Mutating a minibinder against a Salegentibacter DUF4138 protein

The starting design was a 63-residue minibinder that lay against its target, a DUF4138 domain-containing protein from Salegentibacter, mainly along its second helix, with some help from its first.

Target sequence: MKTLCQIFIFTPFFLLGQEVYYSPFTETYPNIYRSEFEKINRRIVFEPNDVTIVTETQHGKDIEILNIRETRYMDDRLIILCQNRSKRKITIALPEEHEELLYIDYYYRSPTTNKKIQLRFHIEEMRLDPDEPIKTGNI

Starting binder sequence: MSYPAESTRIENAAAARIEAVLKNSKLSGEEKARQVQAIIKAADKEEQKVFFKAREERRRKRQ

Predicted structure:
């Protein structure tokens, strides 16, 4: 499975269904000179055509659905080119990992400054797999 | 070493401290806001330490 670099291979897991990741910490890179590190609970759900990001806020859950337009493999990363519901371009990047996914990168342009912003979602291990129905169990 | 269990413990302790601050009638609203913010910031920093420590320990065990 992990094997052929030309194979671009996180594809098998979310092509077979849904992969869910939990992120308790986000680093923000508004520019290259500093980063902000915040405790933010997020779930990132990969499906064949969409990436869904659920963020816990003080006002409840914020849900962003990203339609996957194209997937590329570049520089040992999986690059997913997406559009959100407002037609804004969002890029998701995952580093290639042998044992554990450590983070997921989310790139966008600030609507007010037009500068490229990077968020890094630090991933807690995959114990939030589909067979662990924790907080969504409020439903 | 378990981040989820330690995160829960840290957040529960912070919530109790926040409740005590909000119930303290000797504090002004501005003082309450400052102390609550400080409690949250300290809890977030402690959770950050636990998160990365647990990650590093998992990485060592895989090697």
């Amino acid at each position: 499975m992990k094997t052929l670099c030309q194979i671009f291979i996180f594809t098998p897991f979310f092509l077979l269904g849904q992969e869910v990741y939990y992120s308790p910490f986000t680093e923000t890179y508004p520019n290259i000179y500093r980063s902000e590190f915040e405790k933010i609970n997020r779930r990132i759900v990969f499906e064949p055509n969409d990436v869904t990001i659920v963020t816990e806020t003080q006002h409840g859950k914020d849900i962003e659905i990203l339609n996957i337009r194209e997937t590329r493999y570049m520089d040992d990363r999986l690059i997913i080119l997406c559009q959100n519901r407002s037609k804004r371009k969002i890029t998701i990047a995952l580093p290639e990992e042998h044992e554990e996914l450590l983070y997921i990168d989310y790139y966008y342009r600030s609507p007010t400054t037009n500068k490229k912003i990077q968020l890094r979602f630090h991933i807690e291990e995959m114990r939030l797999d589909p067979d662990e129905p924790i907080k969504t169990g409020n439903i | 070493m378990s981040y989820p269990a330690e995160s829960t413990r840290i957040e529960n302790a912070a919530a109790a401290r926040i409740e005590a601050v909000l119930k303290n009638s000797k504090l002004s609203g501005e003082e309450k806001a400052r102390q609550v913010q400080a409690i949250i910031k300290a809890a977030d920093k402690e959770e950050q330490k636990v998160f990365f420590k647990a990650r590093e320990e998992r990485r060592r065990k895989r090697q």

Binder residues Y3, Q48, F51 and F52 rested on a target patch formed by P24, F25, F37 and H122 to E124. To one side, the binder's E11, D44 and E47 met target K39. To the other, binder R55 reached target L102 and H122, while R58 and R62 formed salt bridges with target E100. All structures and binding changes described here were computed, and none was observed experimentally.

Round 1 tried Q48→I, replacing a binder glutamine that lay against target F25 and F37. The mutation weakened predicted affinity. The variant could not be placed reliably, so its contacts were unknown. Isoleucine branches close to the backbone and may fit less easily than flexible glutamine.

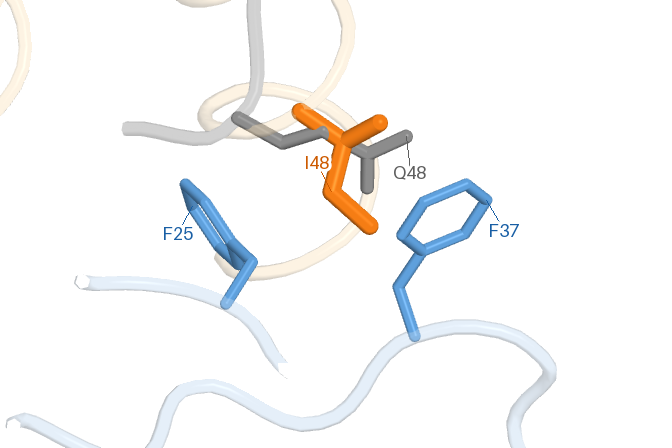
Q48→I beside target F25 and F37, with the old side chain in gray, the new one in orange and target residues in blue. The close-ups each come from a single predicted structure, whose polar contacts are dashed; a bond that most other predictions lack is treated as absent in the text.

Round 2 made R55→V, removing an arginine that touched target L102 and hydrogen-bonded to its backbone and to H122. Relative to the running best, the modelled interaction was weaker. No dependable pose emerged, but a short, nonpolar valine cannot supply those hydrogen bonds, which probably mattered.

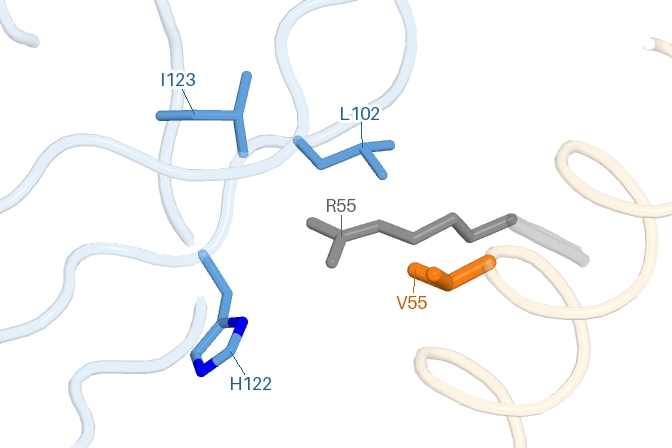
R55→V near target L102, H122 and I123.

Round 3 tested Q48→W, again at the glutamine against target F25 and F37. It appeared detrimental to predicted binding, and the arrangement of the complex was uncertain. Aromatic neighbors might seem to invite another ring, but tryptophan may have been too bulky here.

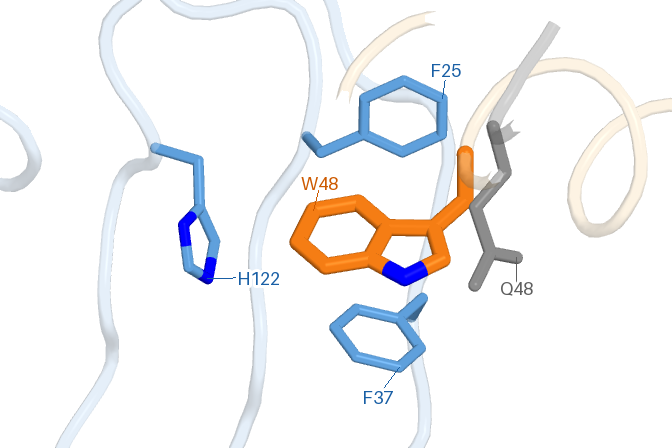
Q48→W with target F25, F37 and H122.

Round 4 introduced F51→H. The phenylalanine sat among target P24, F25, H122, I123 and E124. Computed affinity fell sharply, with no trustworthy placement. Histidine is smaller and more polar, so it probably covered this surface less well.

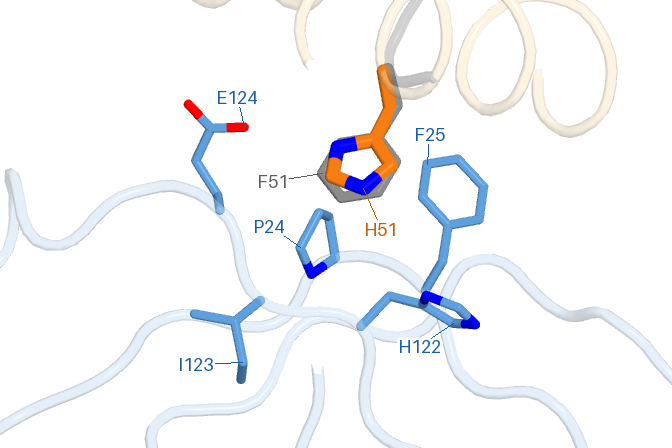
F51→H, overlaid on the earlier pose, among target P24, F25 and H122 to E124.

Round 5 made D44→W, at an aspartate that touched target K39 without forming a salt bridge. The predicted interaction became stronger than in the running best, and W44 was carried forward. The tryptophan lay against both K39 and target I139. Elsewhere, binder E11 gained a hydrogen bond to the backbone of target N138, binder N12 gained one to that same asparagine, and binder I40 met I139. The broad ring probably offered nonpolar surface to the lysine's carbon chain and the isoleucine, helping to settle the target's C-terminal tail against the binder.

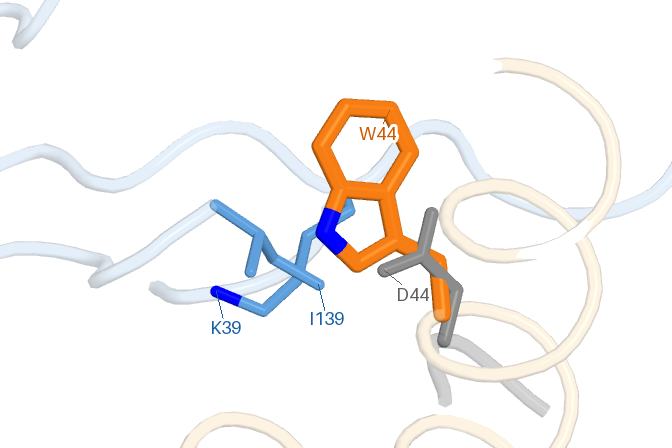
D44→W alongside target K39 and I139.

Round 6 tested K45→F, at a lysine with no persistent target contact. The mutation appeared strongly detrimental to computed binding. The phenylalanine made no lasting contact either, although binder E11 now touched target G137. The contacts did not explain the loss.

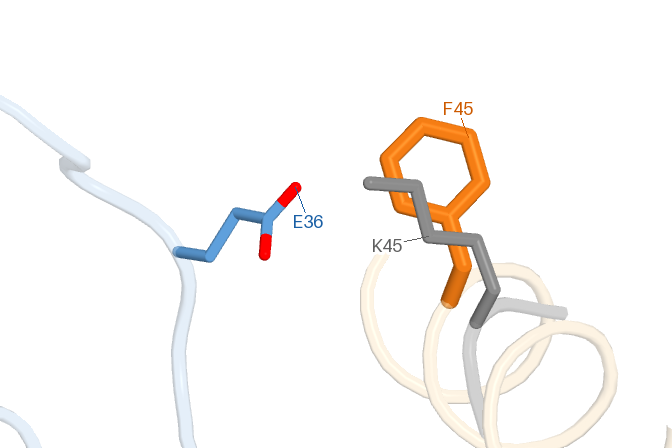
K45→F near target E36.

Round 7 combined I18→V, F52→A and R62→Y. Binder I18 had touched target I139, F52 had rested on F37 and H122, and R62 had met E99 and formed a salt bridge with E100. Together they greatly weakened predicted affinity, leaving the pose unresolved. Lost nonpolar surface and a lost charge pair were both plausible causes, but could not be separated.

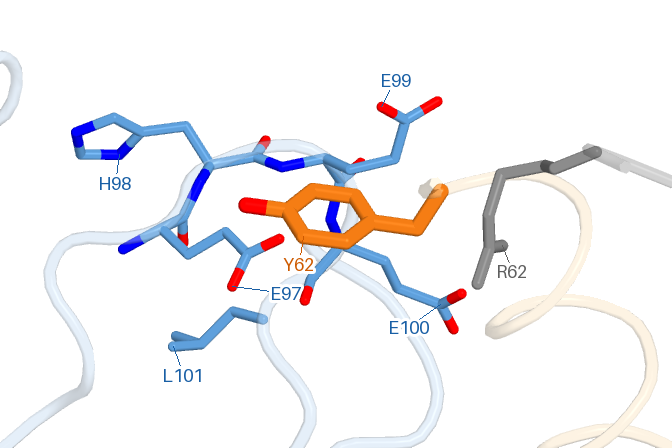
R62→Y, overlaid on the earlier pose, beside target E97 to L101.

Round 8 made F52→Y alone, adding a hydroxyl to the ring against target F37 and H122. Relative to the running best, the modelled interaction was much weaker. The variant had no reliable pose. The site may lack room for the hydroxyl, or a partner to compensate for burying it.

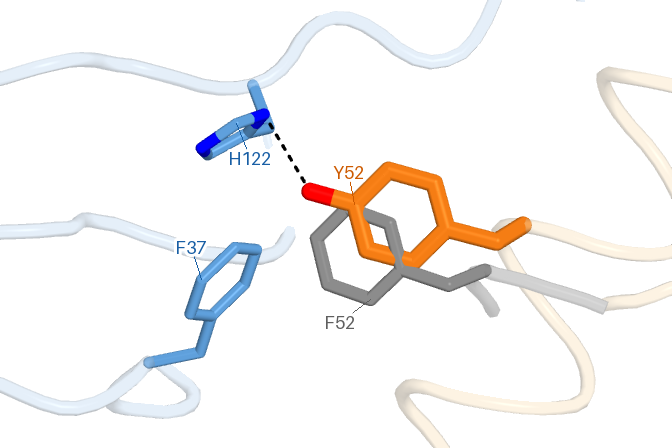
F52→Y with target F37 and H122.

Round 9 brought together A14→Y, I40→F and F51→Y. Binder A14 and I40 had both touched target I139, while F51 occupied the patch around F25 and H122. The set appeared very harmful to predicted binding, and its placement was uncertain. Every side chain grew, so crowding was plausible, though it could not be assigned to any one.

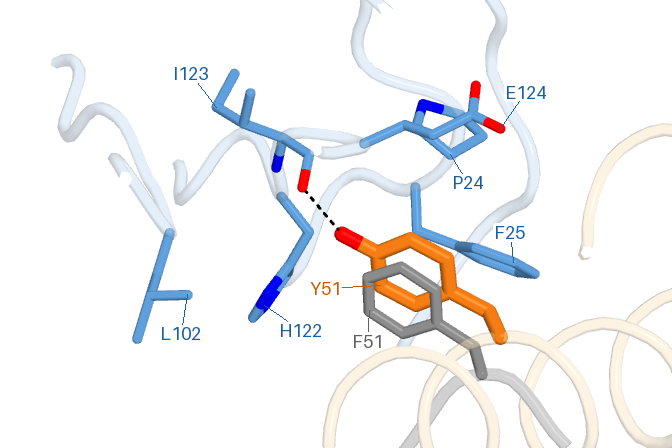
F51→Y among target P24, F25, L102 and H122 to E124.

Round 10 tried R55→F. In the running best, this arginine touched target L102 and hydrogen-bonded to H122 and the backbones of L102 and I123. Computed affinity dropped steeply, and no firm pose was found. Like valine, phenylalanine offers no hydrogen-bond donor, suggesting that nonpolar bulk could not replace those bonds.

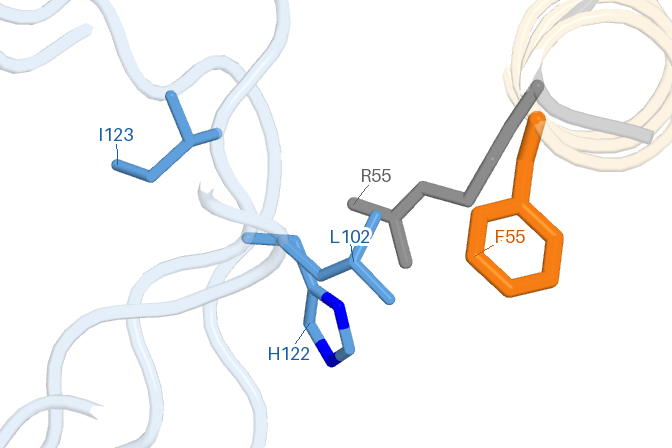
R55→F, overlaid on the earlier pose, near target L102, H122 and I123.

Round 11 made K45→R, at the lysine lacking a regular target partner. The predicted interaction was far weaker than in the running best. Arginine found no partner either, and binder P4 lost contact with target E124. That distant change hardly explained the result, but keeping the positive charge was evidently not enough.

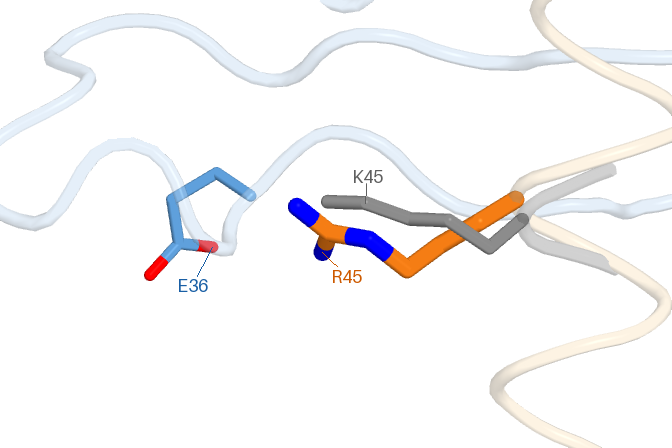
K45→R near target E36.

Round 12 combined S7→R, R55→Y and R62→H. Binder S7 had no consistent contact, R55 held its hydrogen bonds around target L102, H122 and I123, and R62 touched E99 and paired with E100. The combination appeared severely detrimental to modelled binding and gave no credible pose. Removing both arginines may have loosened this end of the helix, although no mutation was isolated.

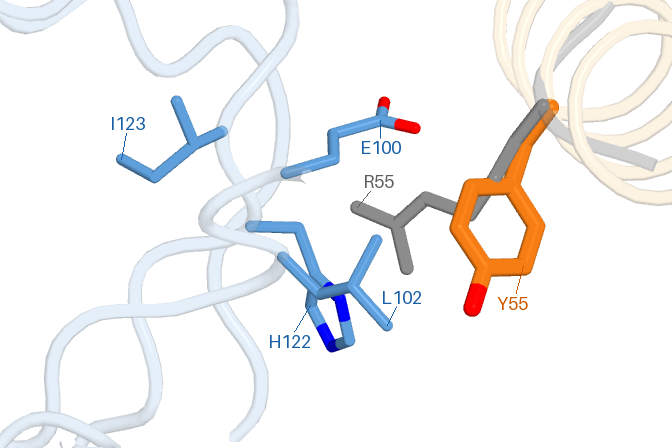
R55→Y, overlaid on the earlier pose, with target E100, L102, H122 and I123.

Round 13 tested K45→F, F51→I and F52→L, changing the unengaged lysine and both rings on the target's F25, F37 and H122 patch. Predicted affinity declined greatly, and the variant could not be positioned with confidence. Aliphatic side chains may substitute poorly for flat rings, but K45→F had already been very costly alone.

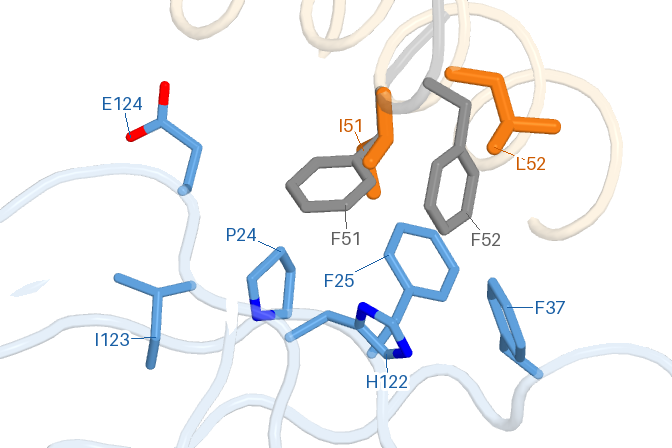
F51→I and F52→L, overlaid on the earlier pose, with target P24, F25, F37 and H122 to E124.

Round 14 made I18→F, F51→L and F52→A, altering a contact with target I139 and the same pair of rings. Compared with the running best, the computed interaction was much weaker. The pose was again unclear. Smaller side chains probably left the central patch underfilled, though the enlarged residue 18 could also have contributed.

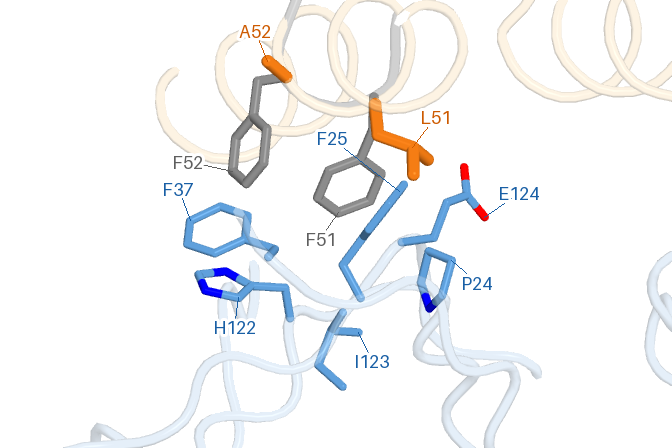
F51→L and F52→A, overlaid on the earlier pose, with target P24, F25, F37 and H122 to E124.

Round 15 introduced E47→P, at a glutamate that formed a salt bridge with target K39. It appeared highly damaging to predicted binding, with no settled placement. Proline removes the charge and lacks the backbone amide hydrogen that a helix uses, so it may have both broken the bridge and distorted the second helix.

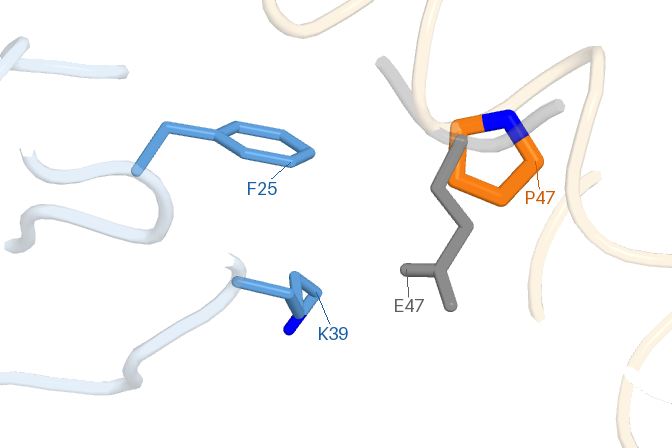
E47→P, overlaid on the earlier pose, near target F25 and K39.

Round 16 combined Y3→F, R17→Q and Q48→A. Binder Y3 had touched target P24, F25 and E124, R17 had no stable contact, and Q48 lay against F25 and F37. The set weakened modelled affinity. F3 retained only F25, Q17 remained unengaged, and A48 kept both aromatic neighbors. Binder E11, W44 and E47 gained contacts with target G137, E38 and F25 respectively, while binder P4, I18 and F51 lost theirs with E124, I139 and I123. A poorer fit around target I123 and E124 may have outweighed the gains, but no single mutation could be blamed.

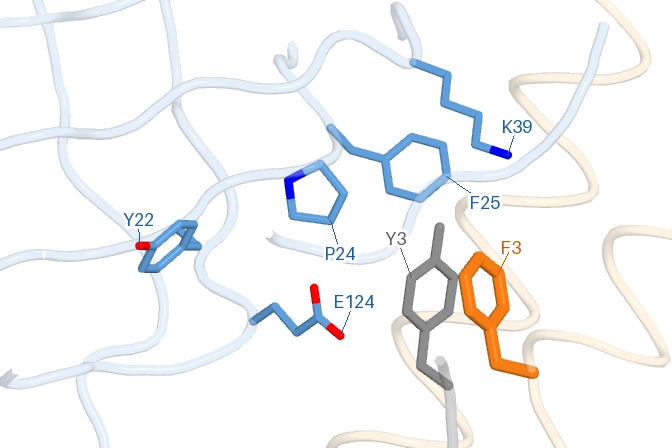
Y3→F with target Y22, P24, F25, K39 and E124.

Round 17 tried M1→L, at the binder's N-terminal loop residue, which had no sustained contact with the target. The predicted interaction was stronger than in the running best, so L1 was kept alongside W44. Leucine made no sustained contact either, leaving the gain unexplained.

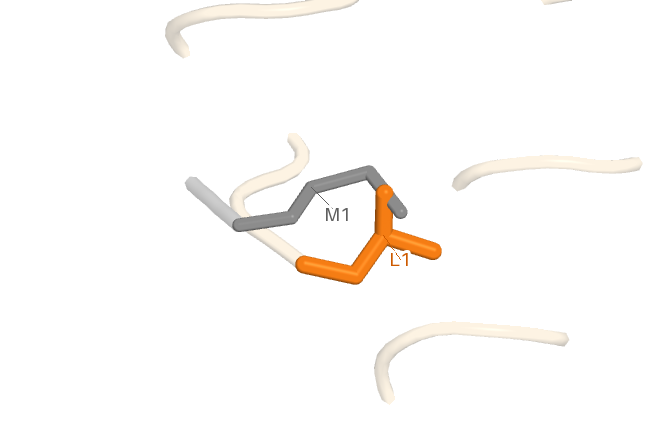
M1→L, with no target residue close enough to be drawn.

Round 18 made S2→V, I40→P and R55→Q. Binder S2 had no regular partner, I40 only grazed target I139, and R55 touched L102 and hydrogen-bonded to its backbone and to H122. The combination appeared beneficial to computed binding, and all three were kept. V2 stayed unengaged and P40 still grazed I139. Q55 hydrogen-bonded to the backbones of L102 and I123, giving up the bond to H122. Binder L1 now reached target E125, E11 formed a salt bridge with K135, and E47 met F25, while P4 lost E124. Glutamine's flexible side chain and amide donor probably preserved what valine, phenylalanine and tyrosine could not, although the gain belonged to the three mutations together.

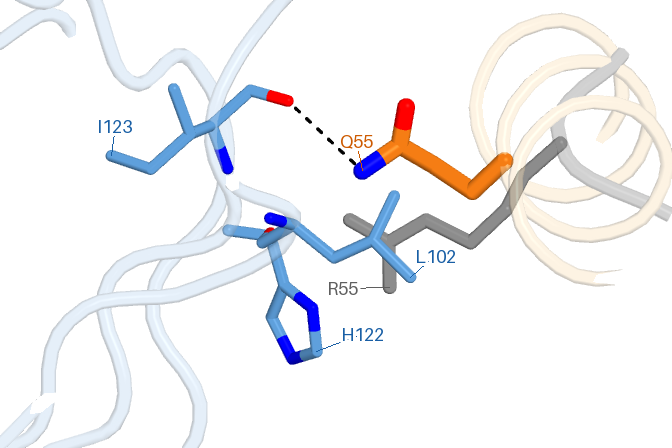
R55→Q beside target L102, H122 and I123.

That variant was the best overall, carrying M1→L, S2→V, I40→P, D44→W and R55→Q. Its predicted binding was far better than that of the start, and its interface was modelled with confidence.

Final binder sequence: LVYPAESTRIENAAAARIEAVLKNSKLSGEEKARQVQAIPKAAWKEEQKVFFKAQEERRRKRQ

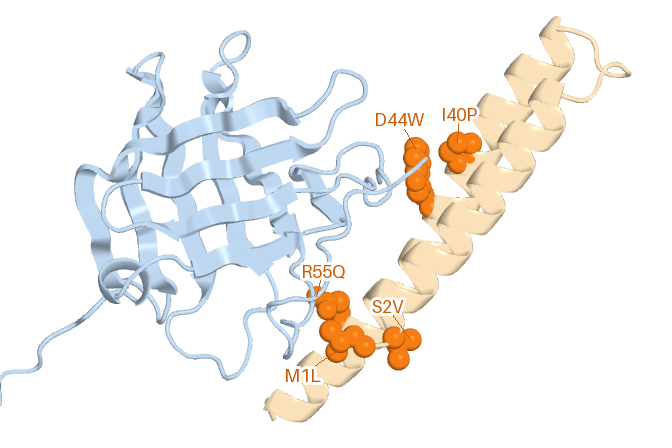
The whole final complex, with the target in pale blue, the binder in pale orange and side chains that differ from the start as orange spheres.

For this target, the predictions favored phenylalanines at binder positions 51 and 52, covering the patch around target F25, F37 and H122, flanked by Y3 and Q48. Even histidine at 51 or tyrosine at 52 was very costly, and isoleucine or tryptophan at 48 fared worse than glutamine. They also favored tryptophan at 44, against target K39 and I139. Nearby, glutamates at binder positions 11 and 47 paired with K39, while S7, E11, N12 and A14 met the target's tail.

At binder position 55, the predictions favored a flexible hydrogen-bond donor, such as glutamine or arginine, for the backbone of target L102 and I123, rather than valine or an aromatic ring. Binder R58, never varied, supplied a salt bridge to target E100 and further backbone hydrogen bonds. Proline was disfavored at 47, although it was tolerated at 40 within a combination. The predictions also favored retaining K45 and using leucine at position 1, though the contacts in those rounds accounted for neither preference.